Sequence edits in a minibinder designed against a bacterial YigZ family protein

The starting design was a helical minibinder of 74 residues, modelled against two helices and the adjoining loops of a bacterial YigZ family protein. All structures and outcomes here were computed, and none reflects a binding measurement.

Target sequence: MEKEKYITVTKNTEIEIEKIKGSRFIGRLYGIKDRDEAESDLEKIRKMFHDATHNCFAYTAGLGENVYTRSSDDGEPSGTAGRPMLSVLEGSGLSNVLLVVTRYYGGTNLGPGGLIKAYTEAAKEVIEAAEKVTVEIRENVKFSYNYDQTSMVMNLLSKYEGEIISESYTDRPEAVVSINRGFTDNFIKEIIDRSSGTIEVKLC

Starting binder sequence: NNLSREEKKEVIREFLDEEYDLEEVIQLARDLGFTDEEIIEIFMEVFKEYYPDLSEGDYEFVESIIREIVEEMQ

This is the structural model for those sequences.
């Protein structure tokens, strides 16, 4: 039984790499919570840096089987910016991040290989500079119990590091509890077993 | 239509001097009789001529991007 977690960023990071044949490349990394936030942030970035030649991007949103990725060359030759950036991002171990590399054209073409190199360098440097944070993956469970089961329930919550989110007190106590996703199945099995099946647990 | 290795390099070099879409370059090379492995090898050969001071890891990364695109264009 092992905690489930992912690594992301909570502070925005910006790095300008050394000019390449006169062109400027500025890497920017943002934390996002989902695809909608990534797309909203991209709209703001396009407006803020409308004077740039290109605002290329890649992002990954979500976890596990539900991960969504998107990338764009934003007018660079196809395959030269967004794909390398997404590849760097996918290899970074980060989840829930938006990566943008802005180019101001410097008058000299780099060619497709030079572009791949430049966008890769900018992506790697901004990722390396960013402060990483670890976030637990938690889920909520809901159950009712008898007042005489309170001590057993509280002991199991302590054992599984469950955090009570809400409680209601009608004729039976009812709780919604946040538990690390890696612990949920074991918590459910044990609370059912120790209650002799009198407690039913629902994922919220 | 058997282009020499050096003639194939010159074709790739011409495209690497301009900012063409990679799929267009790969497709034109296929139309001229390059094998997919020739496209990848020659692209990397020319790339190393243009950027001779990169690490082996950097070359492997660039190669992986080109290979991925070539393989997706099946």
């Amino acid at each position: 039984m092992e905690k489930e977690k992912y690594i992301t960023v909570t502070k925005n990071t910006e790095i300008e790499i050394e000019k390449i044949k006169g062109s400027r490349f500025i890497g920017r990394l943002y934390g996002i919570k989902d695809r909608d936030e990534a797309e909203s942030d991209l709209e703001k970035i396009r407006k803020m840096f409308h004077d740039a030649t290109h605002n290329c991007f890649a992002y990954t949103a979500g976890l596990g089987e539900n991960v969504y990725t998107r990338s764009s060359d934003d007018g660079e030759p196809s395959g030269t910016a967004g794909r390398p950036m997404l590849s760097v991002l996918e290899g970074s171990g980060l989840s829930n991040v938006l990566l943008v590399v802005t180019r101001y054209y410097g008058g000299t073409n780099l060619g497709p290989g030079g572009l791949i190199k430049a966008y890769t360098e900018a992506a790697k440097e901004v990722i390396e500079a960013a402060e990483k944070v670890t976030v637990e993956i938690r889920e909520n469970v809901k159950f009712s119990y008898n007042y005489d089961q309170t001590s057993m329930v509280m002991n199991l919550l302590s054992k599984y590091e469950g955090e009570i989110i809400s409680e209601s007190y009608t004729d039976r106590p009812e709780a919604v509890v946040s538990i690390n996703r890696g612990f949920t199945d074991n918590f459910i099995k044990e609370i059912i077993d120790r209650s002799s099946g009198t407690i039913e647990v629902k994922l919220c | 239509n058997n282009l020499s290795r050096e003639e194939k390099k010159e074709v790739i070099r011409e495209f690497l001097d301009e900012e063409y879409d990679l799929e267009e370059v790969i497709q034109l090379a296929r139309d001229l009789g390059f094998t997919d492995e020739e496209i990848i090898e020659i692209f990397m050969e020319v790339f190393k001529e243009y950027y001779p001071d990169l690490s082996e890891g950097d070359y492997e990364f660039v190669e992986s991007i080109i290979r991925e695109i070539v393989e997706e264009m099946q």

The binder's first loop and the start of helix 2 lay along the target's Pro77–Thr80 loop and Pro112. Binder Phe47, Tyr51 and Leu54 met the target helix carrying Gly113, Gly114 and Lys117. Binder helix 4 crossed target Arg83, Pro84, Ser87, Val88 and Thr120, with Glu68 and Glu72 forming salt bridges to Arg83. Each variant was made from, and compared with, the best design so far.

1. Binder valine 25 to isoleucine (helix 2) was combined with serine 64 to asparagine (helix 4). Neither old residue had a steady target contact. The variant ranked higher and was carried forward. Ile25 just reached target Pro112, while Asn64 stayed clear of the target. The longer side chain may have added nonpolar contact, although the edits were not separated.

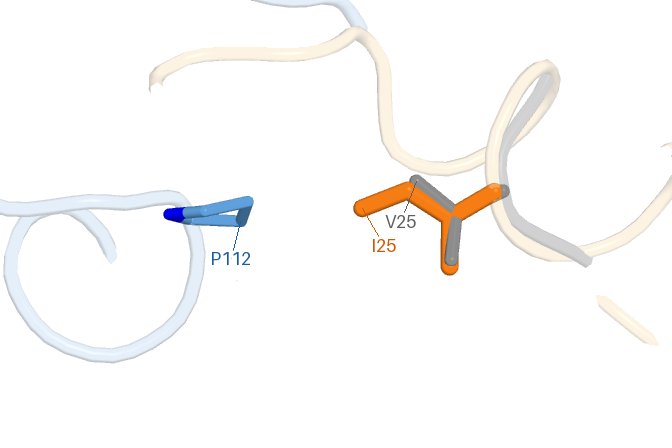
Valine 25 to isoleucine beside target Pro112, with the old side chain in gray, the new one in orange and target residues in blue. Only one of the repeated predictions is pictured each time, with dashes for its possible hydrogen bonds; some don't hold up in repeat predictions, and the text doesn't count them.

2. Tyrosine 20 to threonine (first loop) accompanied glutamate 23 to aspartate (helix 2). Tyr20 had brushed target Pro77 and Pro112, and Glu23 had grazed target Ser78. Predicted binding was improved, and both edits were kept. Thr20 retained the light contacts, Asp23 hydrogen-bonded to Ser78, and binder Ile69 gained contact with target Gly79. The shorter acid plausibly suited the nearby serine, though either edit could have contributed.

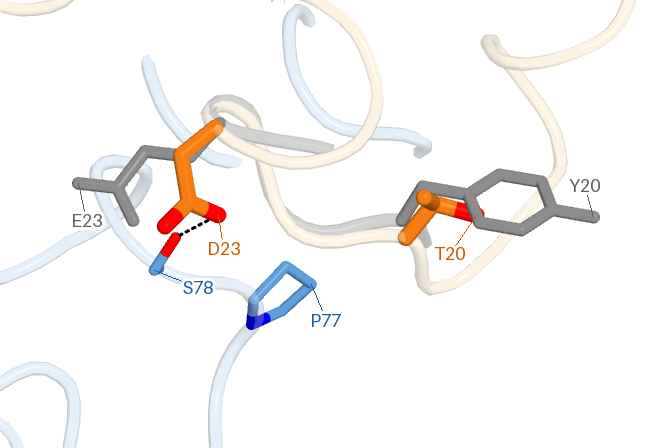
Tyrosine 20 to threonine and glutamate 23 to aspartate, with target Pro77 and Ser78.

3. The edits were phenylalanine 43 to serine (helix 3) and phenylalanine 61 to tyrosine (helix 4). Phe43 had skimmed target Gly113, whereas Phe61 rested on target Pro84, Ser87, Val88 and Thr120. The pair was predicted to weaken binding and was dropped. Ser43 made no steady contact, and Tyr61 exchanged Pro84 and Ser87 for target Lys124. The hydroxyl may have displaced the ring, but removing Phe43 could also have mattered.

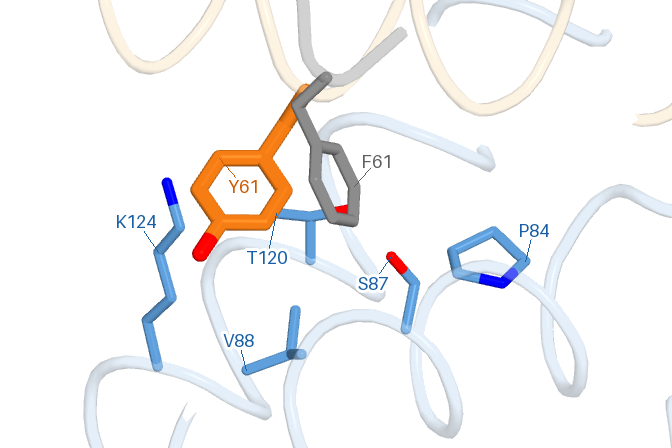
Phenylalanine 61 to tyrosine, with target Pro84, Ser87, Val88, Thr120 and Lys124.

4. Helix 4 received phenylalanine 61 to methionine and isoleucine 65 to valine. Phe61 occupied the patch just described, and Ile65 lay against target Arg83 and Pro84. The variant ranked far lower and was discarded. Met61 held only Val88 and Thr120, while Val65 traded Arg83 for target Ile116. Together, the slimmer side chains probably covered this surface less well.

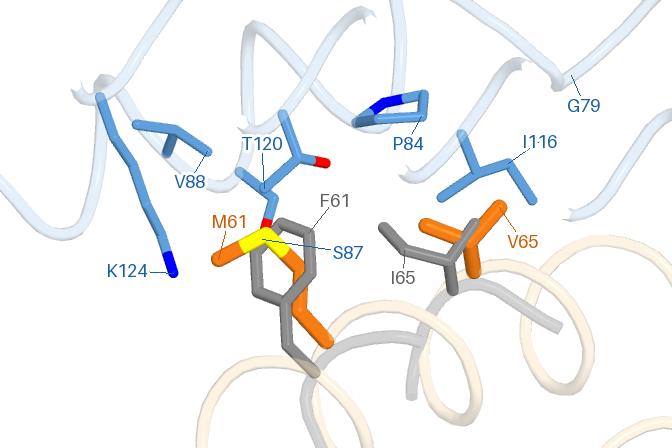
Phenylalanine 61 to methionine and isoleucine 65 to valine, with target Gly79, Pro84, Ser87, Val88, Ile116, Thr120 and Lys124.

5. Phenylalanine 43 to leucine, near target Gly113, was paired with phenylalanine 61 to serine, on the patch around target Val88. Predicted binding was sharply reduced, and neither edit was kept. The complex could not be modelled reliably, so the new contacts were unknown. Serine would be expected to leave the patch uncovered, although its effect was not isolated.

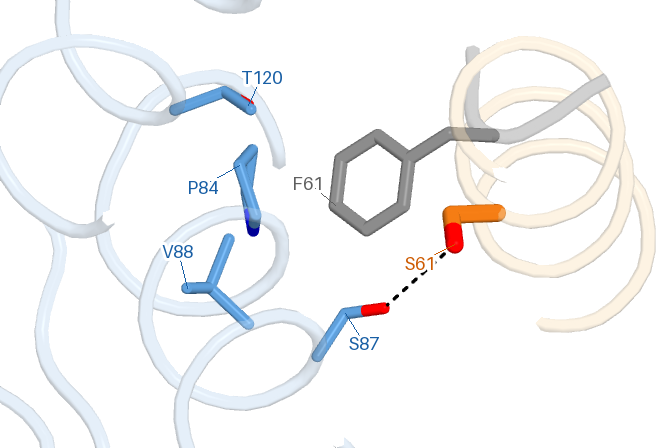
Phenylalanine 61 to serine, with target Pro84, Ser87, Val88 and Thr120.

6. The single edit was aspartate 17 to tryptophan, in the first loop, where Asp17 lightly met target Asn109 and Gly111. It was predicted to be deleterious and was dropped. Trp17 only grazed Gly111. Elsewhere, binder helix 3 gained contacts, but Phe61 left target Pro84 and Ser87, and binder Asp58 lost a salt bridge with target Lys124. The bulky ring may have shifted the binder while adding little itself.

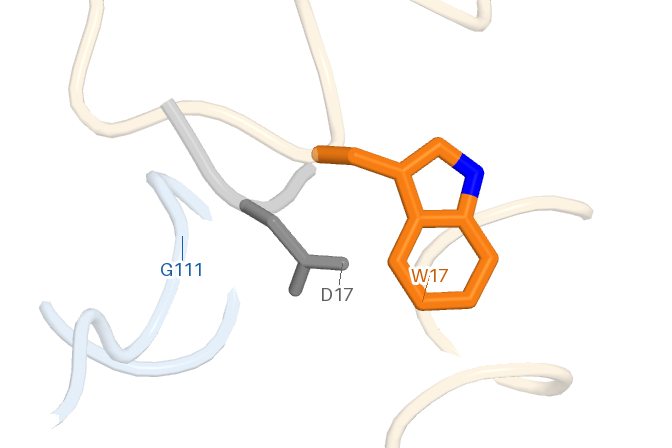
Aspartate 17 to tryptophan, with target Gly111.

7. Phenylalanine 47 to asparagine changed a helix 3 residue that lay against target Gly113. The variant ranked lower and was set aside. Asn47 made only faint contact with Gly113 and Gly114. Despite new contacts elsewhere, binder Tyr51 lost target Lys117 and the Asp58 salt bridge disappeared. Glycine leaves the backbone exposed, and a broad ring probably covered it better than a small amide.

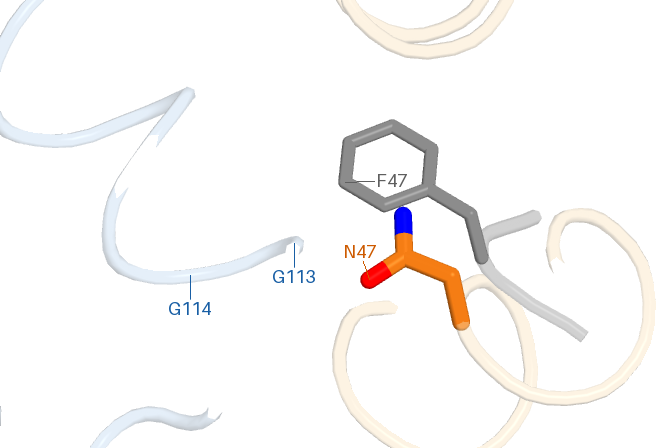
Phenylalanine 47 to asparagine, with target Gly113 and Gly114.

8. Glutamate 56 to proline and phenylalanine 61 to isoleucine were made in helix 4. Glu56 had no steady target contact, while Phe61 spanned the patch around target Val88. These edits were predicted to diminish binding and were not retained. Pro56 stayed off the target, Ile61 merely brushed Ser87 and Thr120, and binder Asp23 lost its hydrogen bond. Isoleucine seemed to lack the ring's reach, though proline may also have altered the helix.

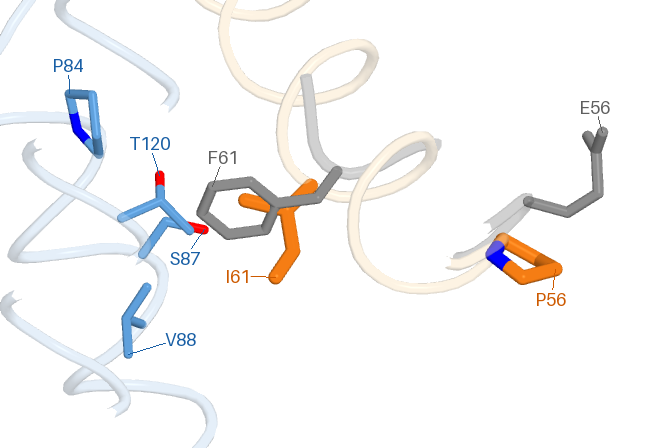
Phenylalanine 61 to isoleucine and glutamate 56 to proline, with target Pro84, Ser87, Val88 and Thr120.

9. The edit was leucine 22 to arginine, in helix 2. Leu22 nestled against target Gly79, Thr80 and Pro112 and shared a backbone hydrogen bond with Ser78. Predicted binding was greatly reduced, and leucine was retained. No dependable binding arrangement emerged. A long, charged side chain was presumably hard to bury in this largely nonpolar site.

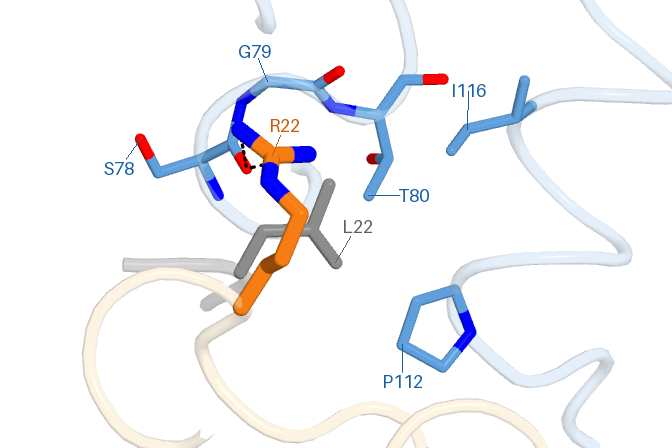
Leucine 22 to arginine, with target Ser78, Gly79, Thr80, Pro112 and Ile116.

10. Phenylalanine 43 to tyrosine and phenylalanine 61 to tyrosine added hydroxyls to the rings by target Gly113 and Val88, respectively. The variant ranked much lower and was discarded. Tyr43 hydrogen-bonded to the Gly113 backbone, but Tyr61 lost Pro84, Ser87 and Val88, lying instead on target Thr120 and Lys124. The Asp58 salt bridge also broke. As in variant 3, displacement of the ring at 61 was a plausible, unisolated cause.

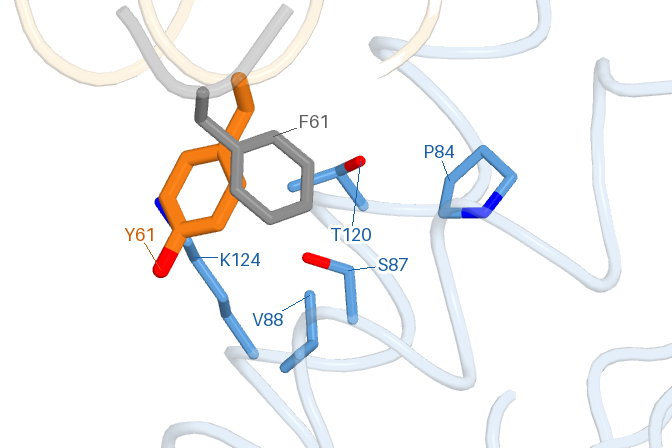
Phenylalanine 61 to tyrosine, with target Pro84, Ser87, Val88, Thr120 and Lys124.

11. Leucine 16 to methionine altered a helix 1 residue then in light contact with target Leu110, Gly111 and Pro112. The edit was predicted to strengthen binding and was carried forward. Met16 kept those contacts and also brushed Gly113. Its flexible chain may have followed this surface more closely, although so small a contact change explained little.

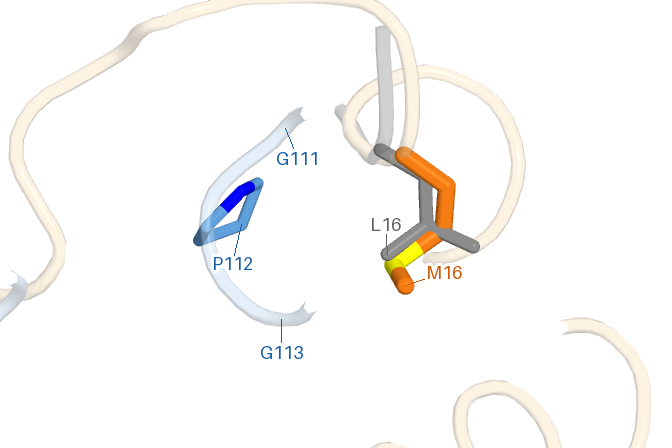
Leucine 16 to methionine, with target Gly111, Pro112 and Gly113.

12. Leucine 22 to phenylalanine was combined with tyrosine 51 to glutamate, in the loop after helix 3. Leu22 sat between target Gly79, Thr80 and Pro112, and Tyr51 leaned on target Gly114 and Lys117. The pair was predicted to be strongly deleterious and was dropped. Phe22 kept its backbone bonding to Ser78 but traded Gly79 for Ile116, while Glu51 retained only Lys117, without a salt bridge. Crowding at 22, loss of the ring at 51, or both could have been responsible.

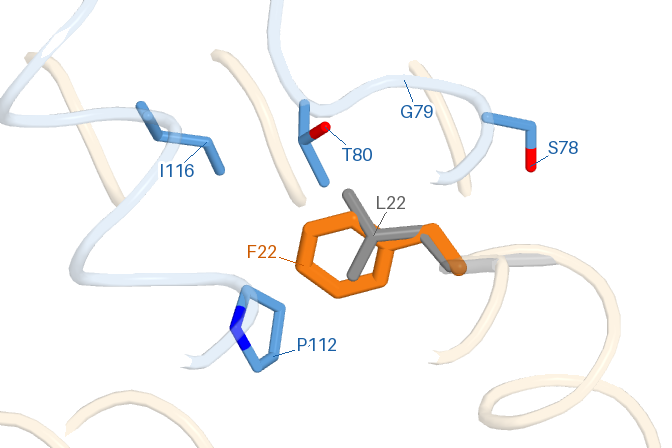
Leucine 22 to phenylalanine, with target Ser78, Gly79, Thr80, Pro112 and Ile116.

13. The first loop received glutamate 19 to tyrosine and aspartate 21 to asparagine. Though close to the like-charged target Glu76, Glu19 formed a salt bridge with Arg103, hydrogen-bonded to the Leu110 backbone and contacted Pro77, Asn109 and Leu115. Asp21 hydrogen-bonded to the target's Ser78 backbone. The variant ranked far lower and was not kept. Tyr19 only skimmed Pro112, and Asn21 touched Ser78 without the hydrogen bond. Losing these polar anchors probably unseated the loop.

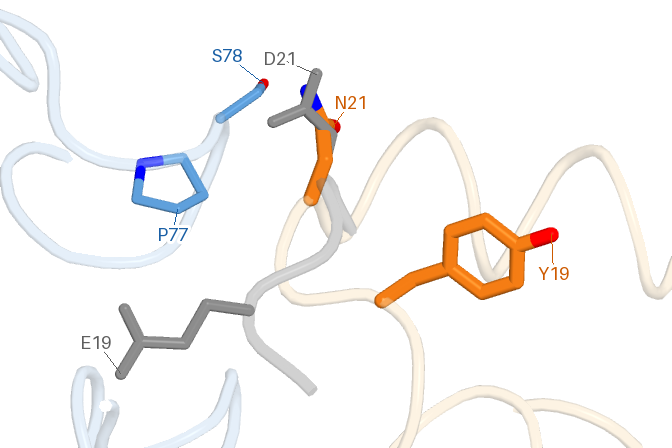
Glutamate 19 to tyrosine and aspartate 21 to asparagine, with target Pro77 and Ser78 and the old binder superposed on the new pose.

14. Leucine 22 to isoleucine changed the branching of the side chain facing target Gly79, Thr80 and Pro112. Predicted binding was essentially unchanged, and leucine stayed. Ile22 preserved these contacts and the Ser78 backbone bond, and also reached target Ile116. The site appeared to accept either aliphatic shape at this size.

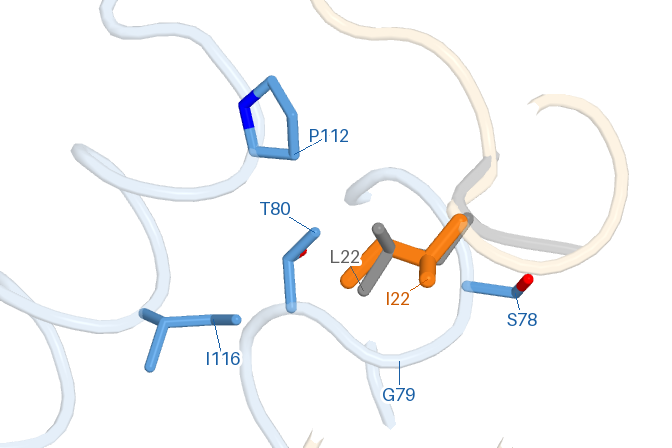
Leucine 22 to isoleucine, with target Ser78, Gly79, Thr80, Pro112 and Ile116.

15. Isoleucine 69 to valine shortened a helix 4 residue resting on target Gly79 and Arg83. The edit was predicted to be about neutral and was not adopted. Val69 kept Arg83 but lost Gly79, while binder Ile65 and Glu68 gained contact with target Ile116 and Arg83, respectively. The lost contact was perhaps minor, or offset by these gains.

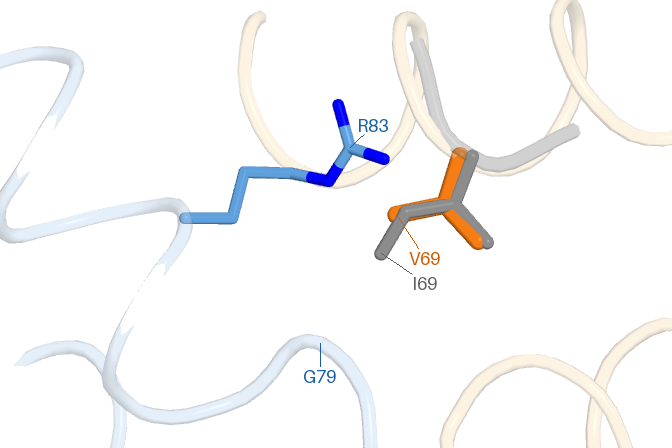
Isoleucine 69 to valine, with target Gly79 and Arg83.

16. Phenylalanine 15 to methionine (helix 1) accompanied glutamate 19 to valine. Phe15 had grazed target Gly111 and Pro112, and Glu19 bonded to target Arg103 and the Leu110 backbone. The variant ranked lower and was set aside. Met15 had no steady contact, and Val19 only brushed Pro112. As in variant 13, binder Phe61 lost target Pro84 and binder Ile65 lost target Arg83, suggesting that Glu19 helped position the whole binder, though it was never edited alone.

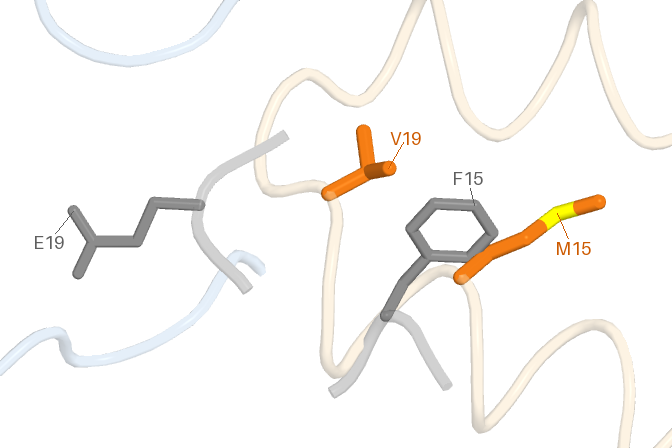
Glutamate 19 to valine and phenylalanine 15 to methionine, with the old binder superposed on the new pose and no target residue near enough to draw.

The best design overall was variant 11, carrying Met16, Thr20, Asp23, Ile25 and Asn64. It ranked far higher than the starting design, and its interface was predicted with confidence.

Final binder sequence: NNLSREEKKEVIREFMDEETDLDEIIQLARDLGFTDEEIIEIFMEVFKEYYPDLSEGDYEFVENIIREIVEEMQ

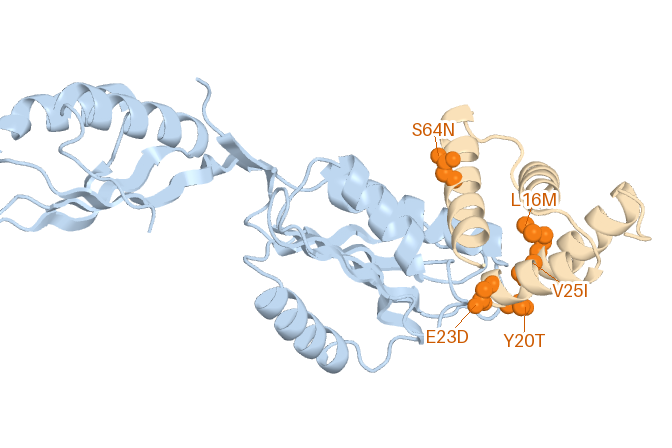
The final complex, with the target in pale blue, the binder in pale orange and side chains differing from the start as orange spheres.

Overall, the predictions favored an acidic binder segment around a nonpolar anchor: Glu19 for target Arg103 and Leu110, Asp21 and Asp23 for target Ser78, and leucine or isoleucine at 22 against target Pro112. Binder Met16 and Ile25 belonged to favored variants near that proline. The target's Gly113–Lys117 stretch appeared to suit the rings of binder Phe47 and Tyr51. The patch around target Val88 was best served by binder Phe61, although every replacement came with a second edit. Binder Ile65 and isoleucine or valine at 69 lay along target Arg83. The acids Glu68 and Glu72 paired with that arginine, and Asp58 with target Lys124, but none was edited. The predictions argued against arginine at 22, tryptophan at 17 and asparagine at 47 and, less directly, against removing the charge at 19 or giving position 61 a smaller or hydroxylated side chain.